Designing a minibinder against a Synechococcales recombinase

A methionine in a surface loop, with a tryptophan as its next neighbour, was the landmark of this site on a recombinase from Synechococcales. All structures and outcomes described here were predicted by computation, and none was checked by experiment.

The target sequence: MLDDESEYDKRCQQIRQENAALLGEFSHWLKKAGLGAATIRSHCTNLDFYLNHFLLYADLLTPADGVSCVGEFLGDWFIHKAMWSNKTTVKANATSLKKFYGFMAERGLIKPEEFTSLKQQIKDELPDWLDAVKRYNNPDADLLEDGWPI

The starting minibinder, 65 residues long: SVVRKFLKRAGKSSREEAAYMLEDYLKYAKNPPEEDIEALKELLKKYFGFTEEELKKIEEEAAAN

Backbone model:
């Protein structure tokens, strides 16, 4: 039997390979929907970060697991961990995630109610996520102790 | 600014995490200003001791996809 670290690495690599294949399918799905190449690349770049950096950061979460993690990502992790986070990129990532999980729901990879819940969450919480990234990026906030747990 | 975000994280970052801060910025930021890229590279040299060769490897990894 391989040790726990070796099993962890093998499973992580397997998930990364499956994520790459799924993103290829997503890219094709967007192309069939009529999106241009630059837009498709942008959505896939955003999803590559979500699926491979965020969902695999501490745990080995699959794309299906990730449908319930978007609030933690856009409301906290992305803001603190992505050097490029701002109101524009939060909005762009929210759009990409909605398209990706719509694709997954169409393929039966998540339940329709999970996609409906995600759409409602984005609608309800996006203003709060935009306020959070604005506050984090505000230079005046740096004059106060950065004592927030990470 | 990217310099601010770097400084917020630098005191709690390993050398490996700092390398990912640059690599991810290059890979995922849209049209990053050249001055921000250079500022990050200078901070990595100053606070983590990266050499020009190591920074070049990071840039190559970000471009390789």
């Amino acid at each position: 039997m391989l040790d726990d670290e070796s099993e962890y690495d093998k499973r992580c690599q397997q998930i990364r390979q499956e994520n790459a294949a799924l993103l290829g399918e997503f890219s094709h799905w967007l192309k069939k929907a009529g999106l241009g190449a630059a837009t498709i690349r942008s959505h896939c770049t955003n999803l590559d970060f979500y699926l491979n950096h965020f969902l695999l950061y501490a745990d080995l979460l699959t794309p299906a697991d990730g449908v319930s993690c978007v609030g933690e990502f856009l409301g906290d992790w992305f803001i603190h961990k992505a050097m490029w986070s701002n109101k524009t990129t939060v909005k762009a990532n929210a759009t990409s995630l909605k398209k990706f999980y719509g694709f997954m729901a169409e393929r039966g990879l998540i339940k329709p109610e999970e996609f409906t819940s995600l759409k409602q969450q984005i609608k309800d919480e996006l203003p709060d996520w935009l306020d959070a990234v604005k506050r984090y990026n505000n230079p005046d906030a740096d004059l106060l102790e950065d004592g927030w747990p990470i | 600014s990217v310099v601010r975000k770097f400084l917020k994280r630098a005191g709690k970052s390993s050398r490996e995490e700092a390398a990912y801060m640059l690599e991810d910025y290059l890979k995922y930021a849209k049209n990053p200003p050249e001055e921000d890229i250079e500022a990050l590279k200078e901070l990595l040299k100053k606070y983590f001791g990266f050499t020009e060769e190591e920074l070049k490897k990071i840039e190559e990894e970000a471009a390789a996809n």

At the start, side chains from three binder helices gathered around that methionine, target Met83. Helix 1 also reached target Tyr136, Asn137 and Asp142 with basic residues, while helix 2 lay against target Trp84 and extended to Asp48, Phe49 and His53. Each mutant was made from the best design so far, called the reference, and compared with it.

1. With R4H and Y28K in place, the binder was predicted to fall far short of the reference. Binder Arg4 had formed a salt bridge with target Asp142, and binder Tyr28 had hydrogen-bonded to target Asp48 and His53 while resting against Phe49 and Trp84. The mutant could not be placed reliably, so its contacts were unknown.

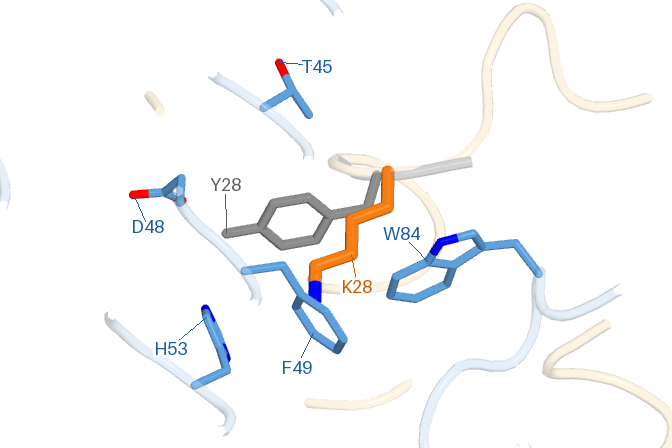
Y28K laid onto the earlier pose near target Asp48, Phe49, His53 and Trp84, with the old side chain gray, the new one orange and target residues blue. Only one of the repeated predictions is pictured each time, with dashes for its possible hydrogen bonds; the discussion ignores those that don't recur across predictions.

2. M21Y likely favored complex formation. Both side chains at this helix 2 position touched target Met83, but an aromatic ring plausibly offered the sulfur-bearing side chain a broader, firmer surface. Binder Tyr20 also gained contact with target His53, and binder Asp24 with target Phe49. M21Y was carried forward.

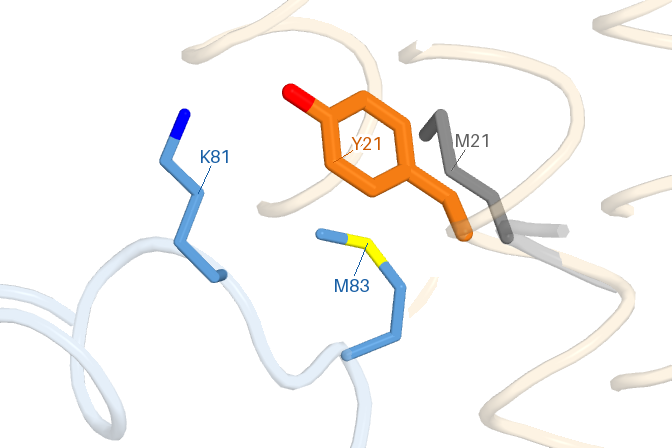
M21Y beside target Lys81 and Met83.

3. Placed in the reference, Y21R and A29G seemed highly unfavorable to predicted binding. Binder Arg21 still reached target Met83, but replaced a ring with a positive charge near target Lys81, probably a poor match. In the binder's loop, Gly29 kept little of alanine's contact with target Trp84.

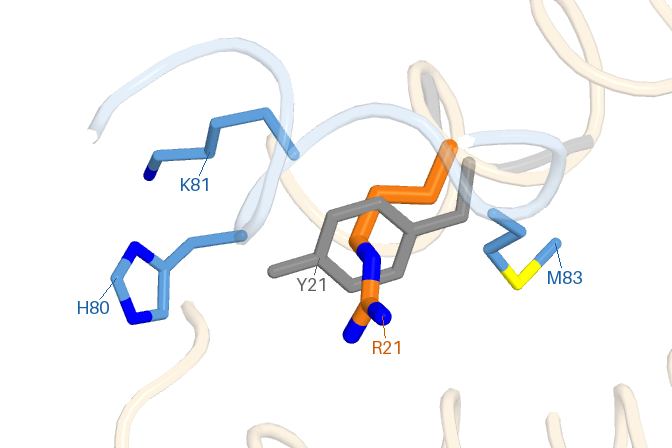
Y21R with target His80, Lys81 and Met83.

4. Carrying Y25F and Y28H, the binder formed a far weaker modelled interaction than the reference did. Binder Tyr25 had covered target Met83 and Trp84, and binder Tyr28 had hydrogen-bonded to target Asp48. The shorter histidine may not have spanned that distance, but no dependable arrangement of the complex emerged to show it.

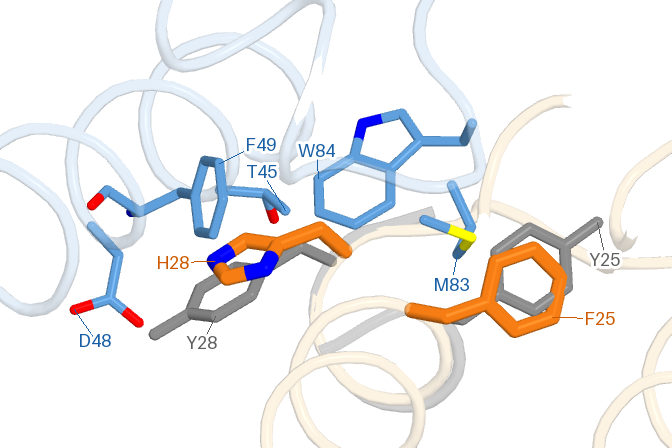
Y28H and Y25F laid onto the earlier pose near target Asp48, Phe49, Met83 and Trp84.

5. Once R4F and K8F were introduced, binding was expected to drop sharply. The new helix 1 rings kept contact with target Pro139 and Tyr136, but could make neither the salt bridge to Asp142 nor the hydrogen bond to the Tyr136 backbone, and the binder shifted. This edge of the site apparently suited basic side chains better.

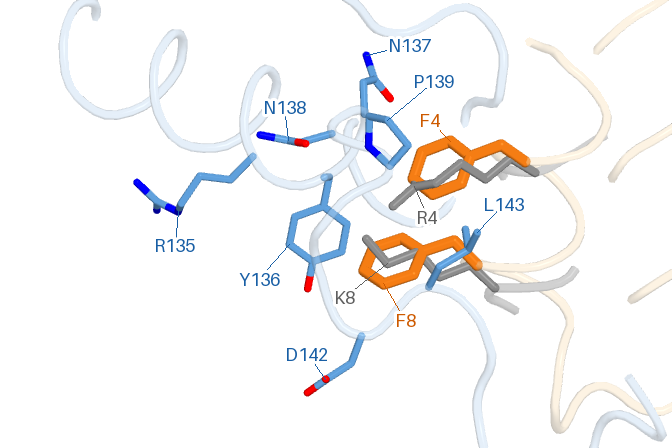
R4F and K8F with target Tyr136, Pro139, Asp142 and Leu143.

6. With D24M and Y25F in helix 2, the binder was predicted to underperform the reference. Met24 kept the aspartate's packing but lost its hydrogen bond to target His53, while binder Phe25 held target Met83 and let go of Trp84. The binder also moved, and neither mutation could be blamed alone.

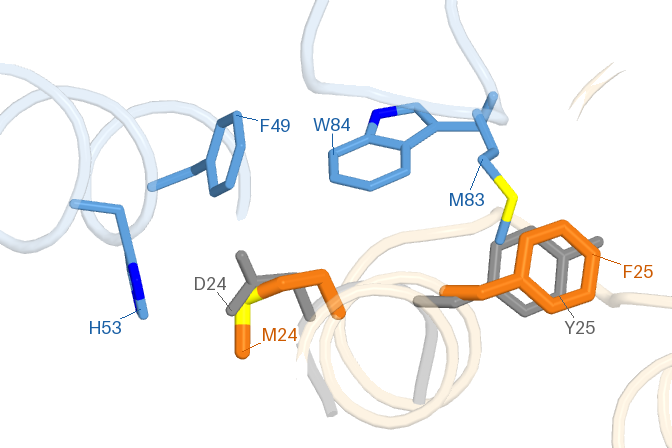
D24M and Y25F with target Phe49, His53, Met83 and Trp84.

7. K12N with D24L likely disfavored complex formation. Binder loop position 12 had no lasting target contact before or after. Binder Leu24 still lay against target Phe49, His53 and Trp84, without the hydrogen bond to His53, suggesting that a larger hydrophobic side chain offered no advantage there.

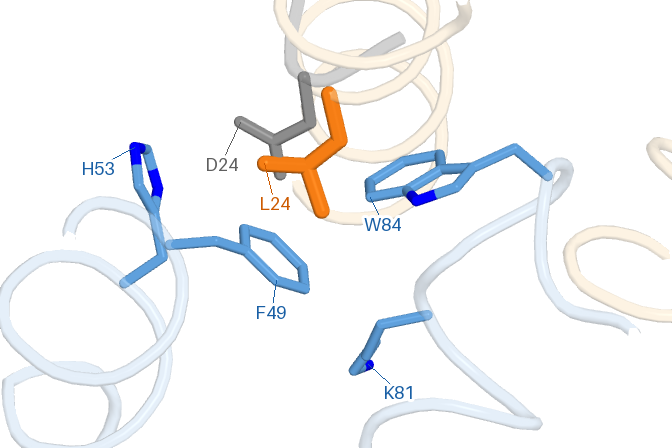
D24L among target Phe49, His53, Lys81 and Trp84.

8. D24P alone appeared unfavorable to computed binding. Of the aspartate's target partners, proline retained Trp84 and lost Phe49 and His53. Proline also lacks the backbone amide hydrogen that helices use for bonding, so it may have disturbed helix 2.

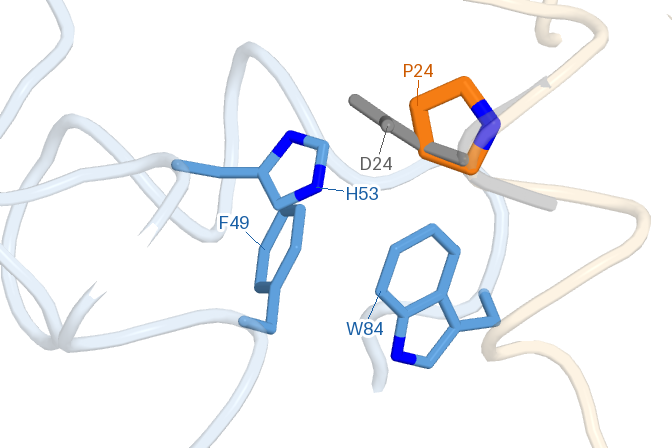
D24P facing target Phe49, His53 and Trp84.

9. Bearing K5R and D24N, the binder made a weaker predicted interaction than the reference. In helix 1, Lys5 had hydrogen-bonded to the target backbone at Ile79, Ala82 and Ser85, and to the Ser85 and Asn137 side chains; arginine only grazed Met83 and Asn137. Binder Asn24 kept just target Trp84. Either loss could have contributed.

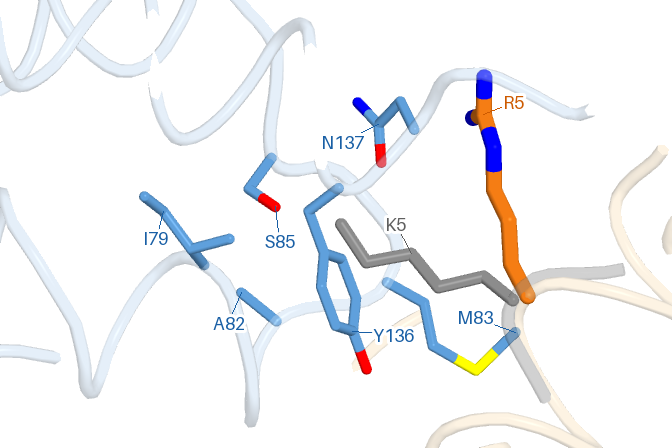
K5R near target Ile79, Ala82, Met83, Ser85 and Asn137.

10. After R4K and K12E were made, binding was expected to stay about level. Binder Lys4 lacked arginine's salt bridge to target Asp142 and scarcely reached Pro139, while binder position 12 remained without a steady partner. That particular bridge therefore seemed dispensable. The reference was retained.

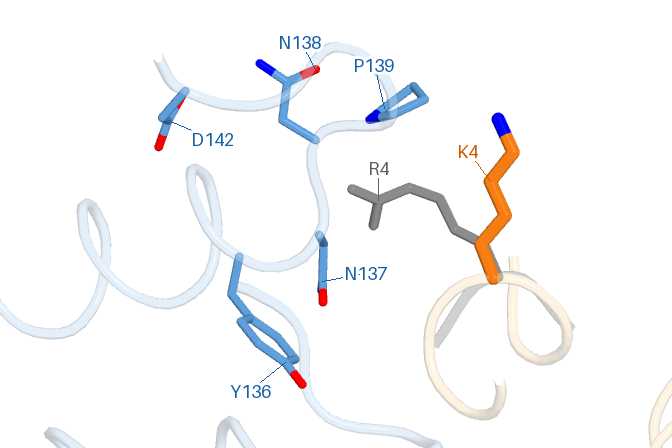
R4K beside target Pro139 and Asp142.

11. With Y28F and L40N in place, the binder was predicted to do far worse than the reference. Phenylalanine lacked the hydroxyl through which binder Tyr28 had bonded to target Asp48. Leu40, in helix 3, had only brushed target Met83, but a polar replacement might have unsettled the binder's core. No trustworthy complex was obtained, leaving both explanations open.

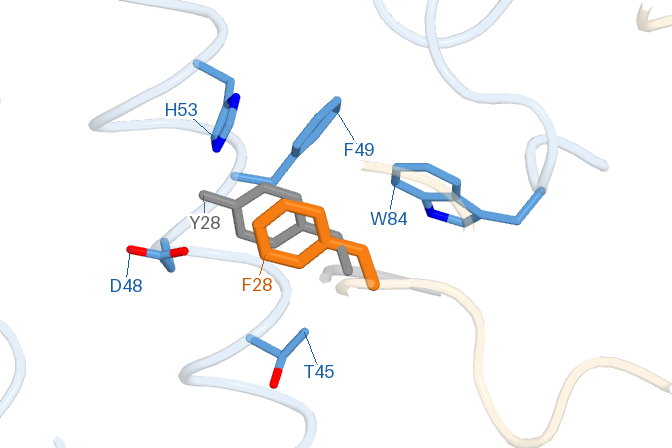
Y28F with target Thr45, Asp48, Phe49 and Trp84.

12. K5R with A29G likely left complex formation much as it was, and neither was kept. Binder Arg5 this time hydrogen-bonded to the target backbone at Met83 and Ser85, while binder Gly29 hardly met target Trp84. Tolerance of glycine here pointed to Y21R as the likelier liability in mutant 3.

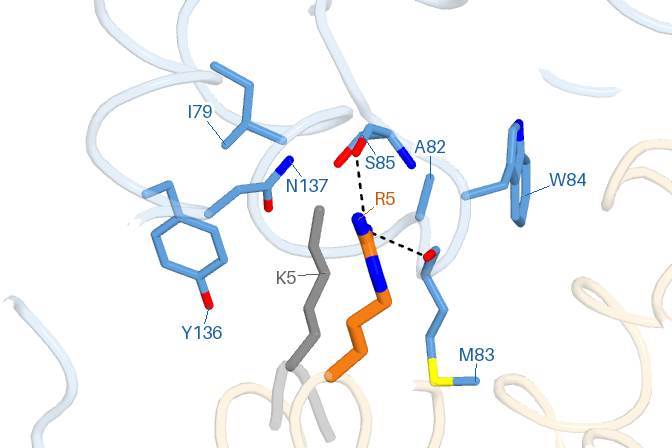
K5R alongside target Met83, Trp84 and Ser85.

13. R9Y and Y21S seemed strongly unfavorable to modelled binding. Tyrosine at position 9 in helix 1 removed a positive charge near target Lys81 and packed against Lys81 and Met83. Binder Ser21, however, almost lost touch with Met83, and the missing ring may have outweighed any gain.

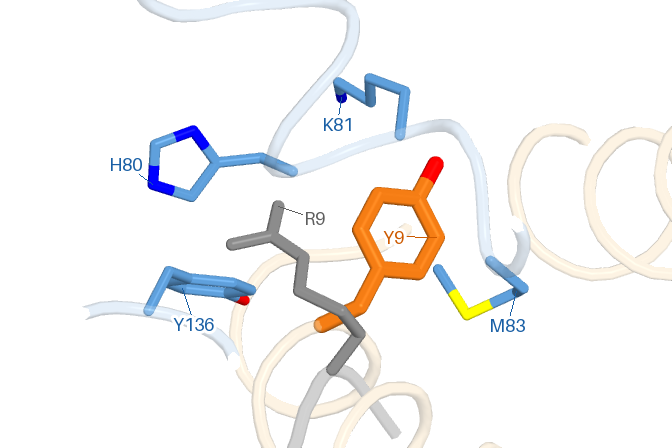
R9Y near target His80, Lys81, Met83 and Tyr136.

14. Carrying K5Y alone, the binder formed a far weaker predicted interaction than the reference. Lysine's slender chain had run past target Met83 and Tyr136 to hydrogen-bond with the target backbone. A bulky, uncharged ring probably could not do the same, though the mutant's position on the target remained uncertain.

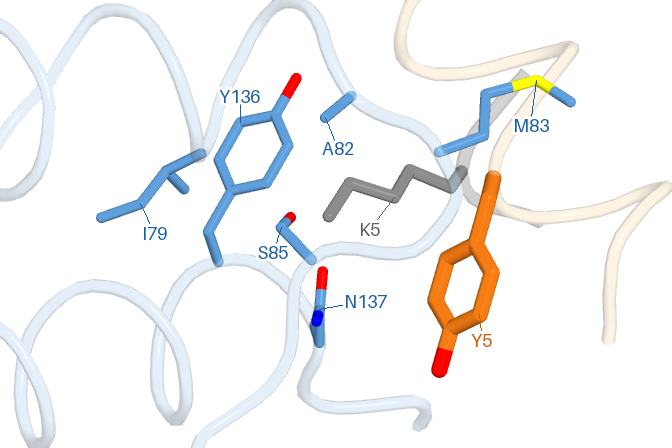
K5Y with target Ile79, Met83, Ser85 and Tyr136.

15. Once G11R and D24T were introduced, binding was expected to increase greatly. In the binder's loop, Arg11 lay against target Trp148, where glycine had made no steady contact; arginine's flat, charged end often pairs well with aromatic rings. Binder Thr24 kept target Trp84 but gave up Phe49 and the His53 hydrogen bond. The binder shifted, bringing its Leu7 onto Trp148 and its Phe6 onto Met83. The credit could not be divided, and both mutations were carried forward.

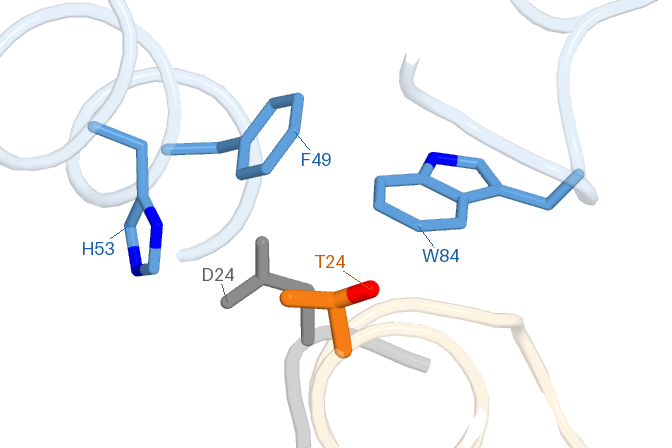
D24T facing target Phe49, His53 and Trp84.

16. With L7Q and A29L in place, the binder was predicted to trail the new reference by a wide margin. Gln7 in helix 1 kept contact with target Trp148 and added a hydrogen bond to its backbone, while binder Leu29 still touched target Trp84. Binder Tyr20 lost a hydrogen bond to target His53, but the contacts did not readily explain so large a decline.

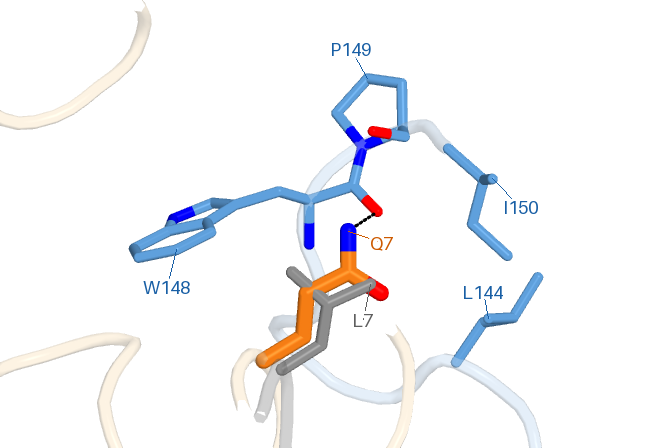
L7Q near target Leu144, Trp148, Pro149 and Ile150.

17. K5R alone likely left complex formation essentially unaffected. Lysine had hydrogen-bonded to the target backbone at Met83, and arginine did so at Ser85, suggesting that either long, basic donor could serve. The reference kept Lys5.

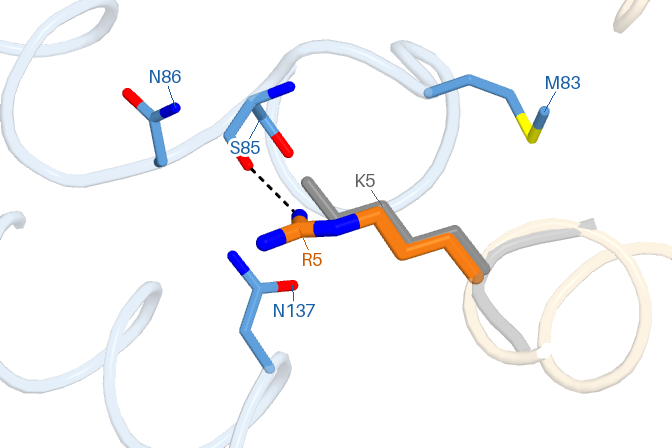
K5R with target Met83, Ser85, Asn86 and Asn137.

18. K8Y and F48V appeared unfavorable to predicted binding. Binder Lys8 had bonded to the backbone of target Tyr136 and formed a salt bridge with Asp142, whereas tyrosine only leaned on target Leu144. In helix 3, the smaller Val48 lost phenylalanine's contact with target Trp148. Either change could have been responsible.

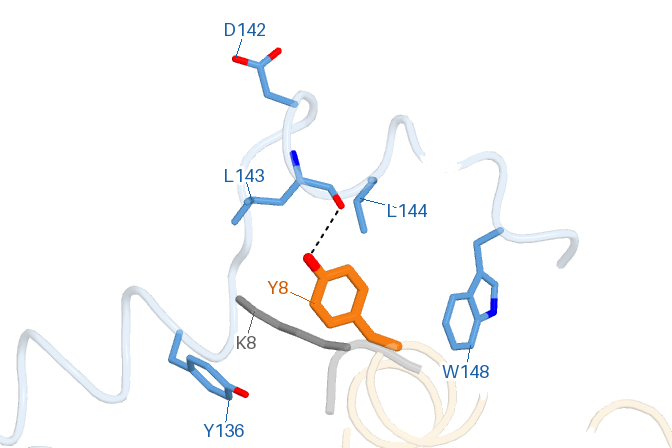
K8Y among target Tyr136, Asp142, Leu144 and Trp148.

19. Carrying Y20W and L40F, the binder formed a stronger modelled interaction than the reference. In helix 2, Tyr20 had engaged only target His53; tryptophan preserved that hydrogen bond and spread its larger ring over Phe49, Trp77 and Lys81 as well. Binder Phe40 touched target Met83, as leucine had. The wider packing was a plausible cause, though neither mutation was tried alone. Both were kept.

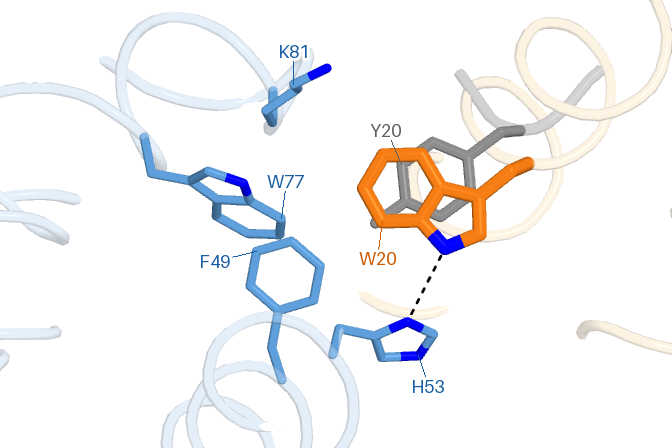
Y20W against target Phe49, His53, Trp77 and Lys81.

Mutant 19 was the best design overall, combining G11R, Y20W, M21Y, D24T and L40F, and was predicted to bind far better than the start.

Its sequence: SVVRKFLKRARKSSREEAAWYLETYLKYAKNPPEEDIEAFKELLKKYFGFTEEELKKIEEEAAAN

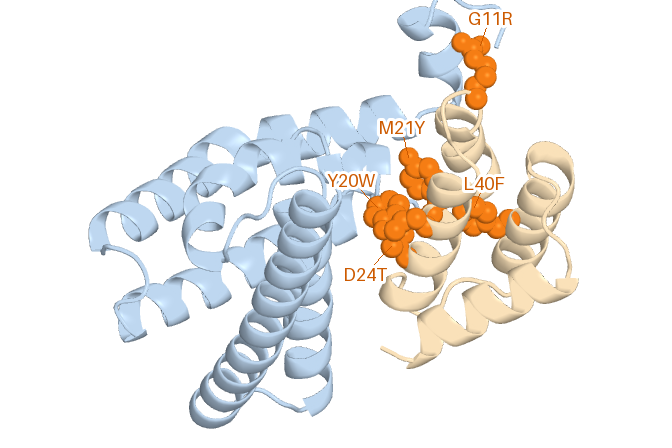
The final complex, with the target pale blue, the binder pale orange and side chains that differ from the start as orange spheres.

Taken together, the predictions favored a binder that surrounded target Met83 and Trp84 with aromatic side chains. The clearest case was tyrosine at binder position 21, accompanied in the best design by Tyr25 and Phe40. They also favored rings able to donate a hydrogen bond at binder positions 20 and 28: tryptophan toward target His53 and tyrosine toward target Asp48. Helix 1 did best with long, basic residues, namely lysine or arginine at position 5 for the target loop's backbone, either at position 4, and lysine at position 8 toward target Tyr136 and Asp142. Binder Arg11, against target Trp148, was favored together with a compact threonine at position 24.

The predictions argued directly against tyrosine at binder position 5 and proline at 24. On the less certain evidence of paired mutations, they also discouraged replacing Tyr28 or Tyr25, putting aromatic rings at 4 and 8, exchanging the ring at 21 for serine or arginine, and placing methionine, leucine or asparagine at 24.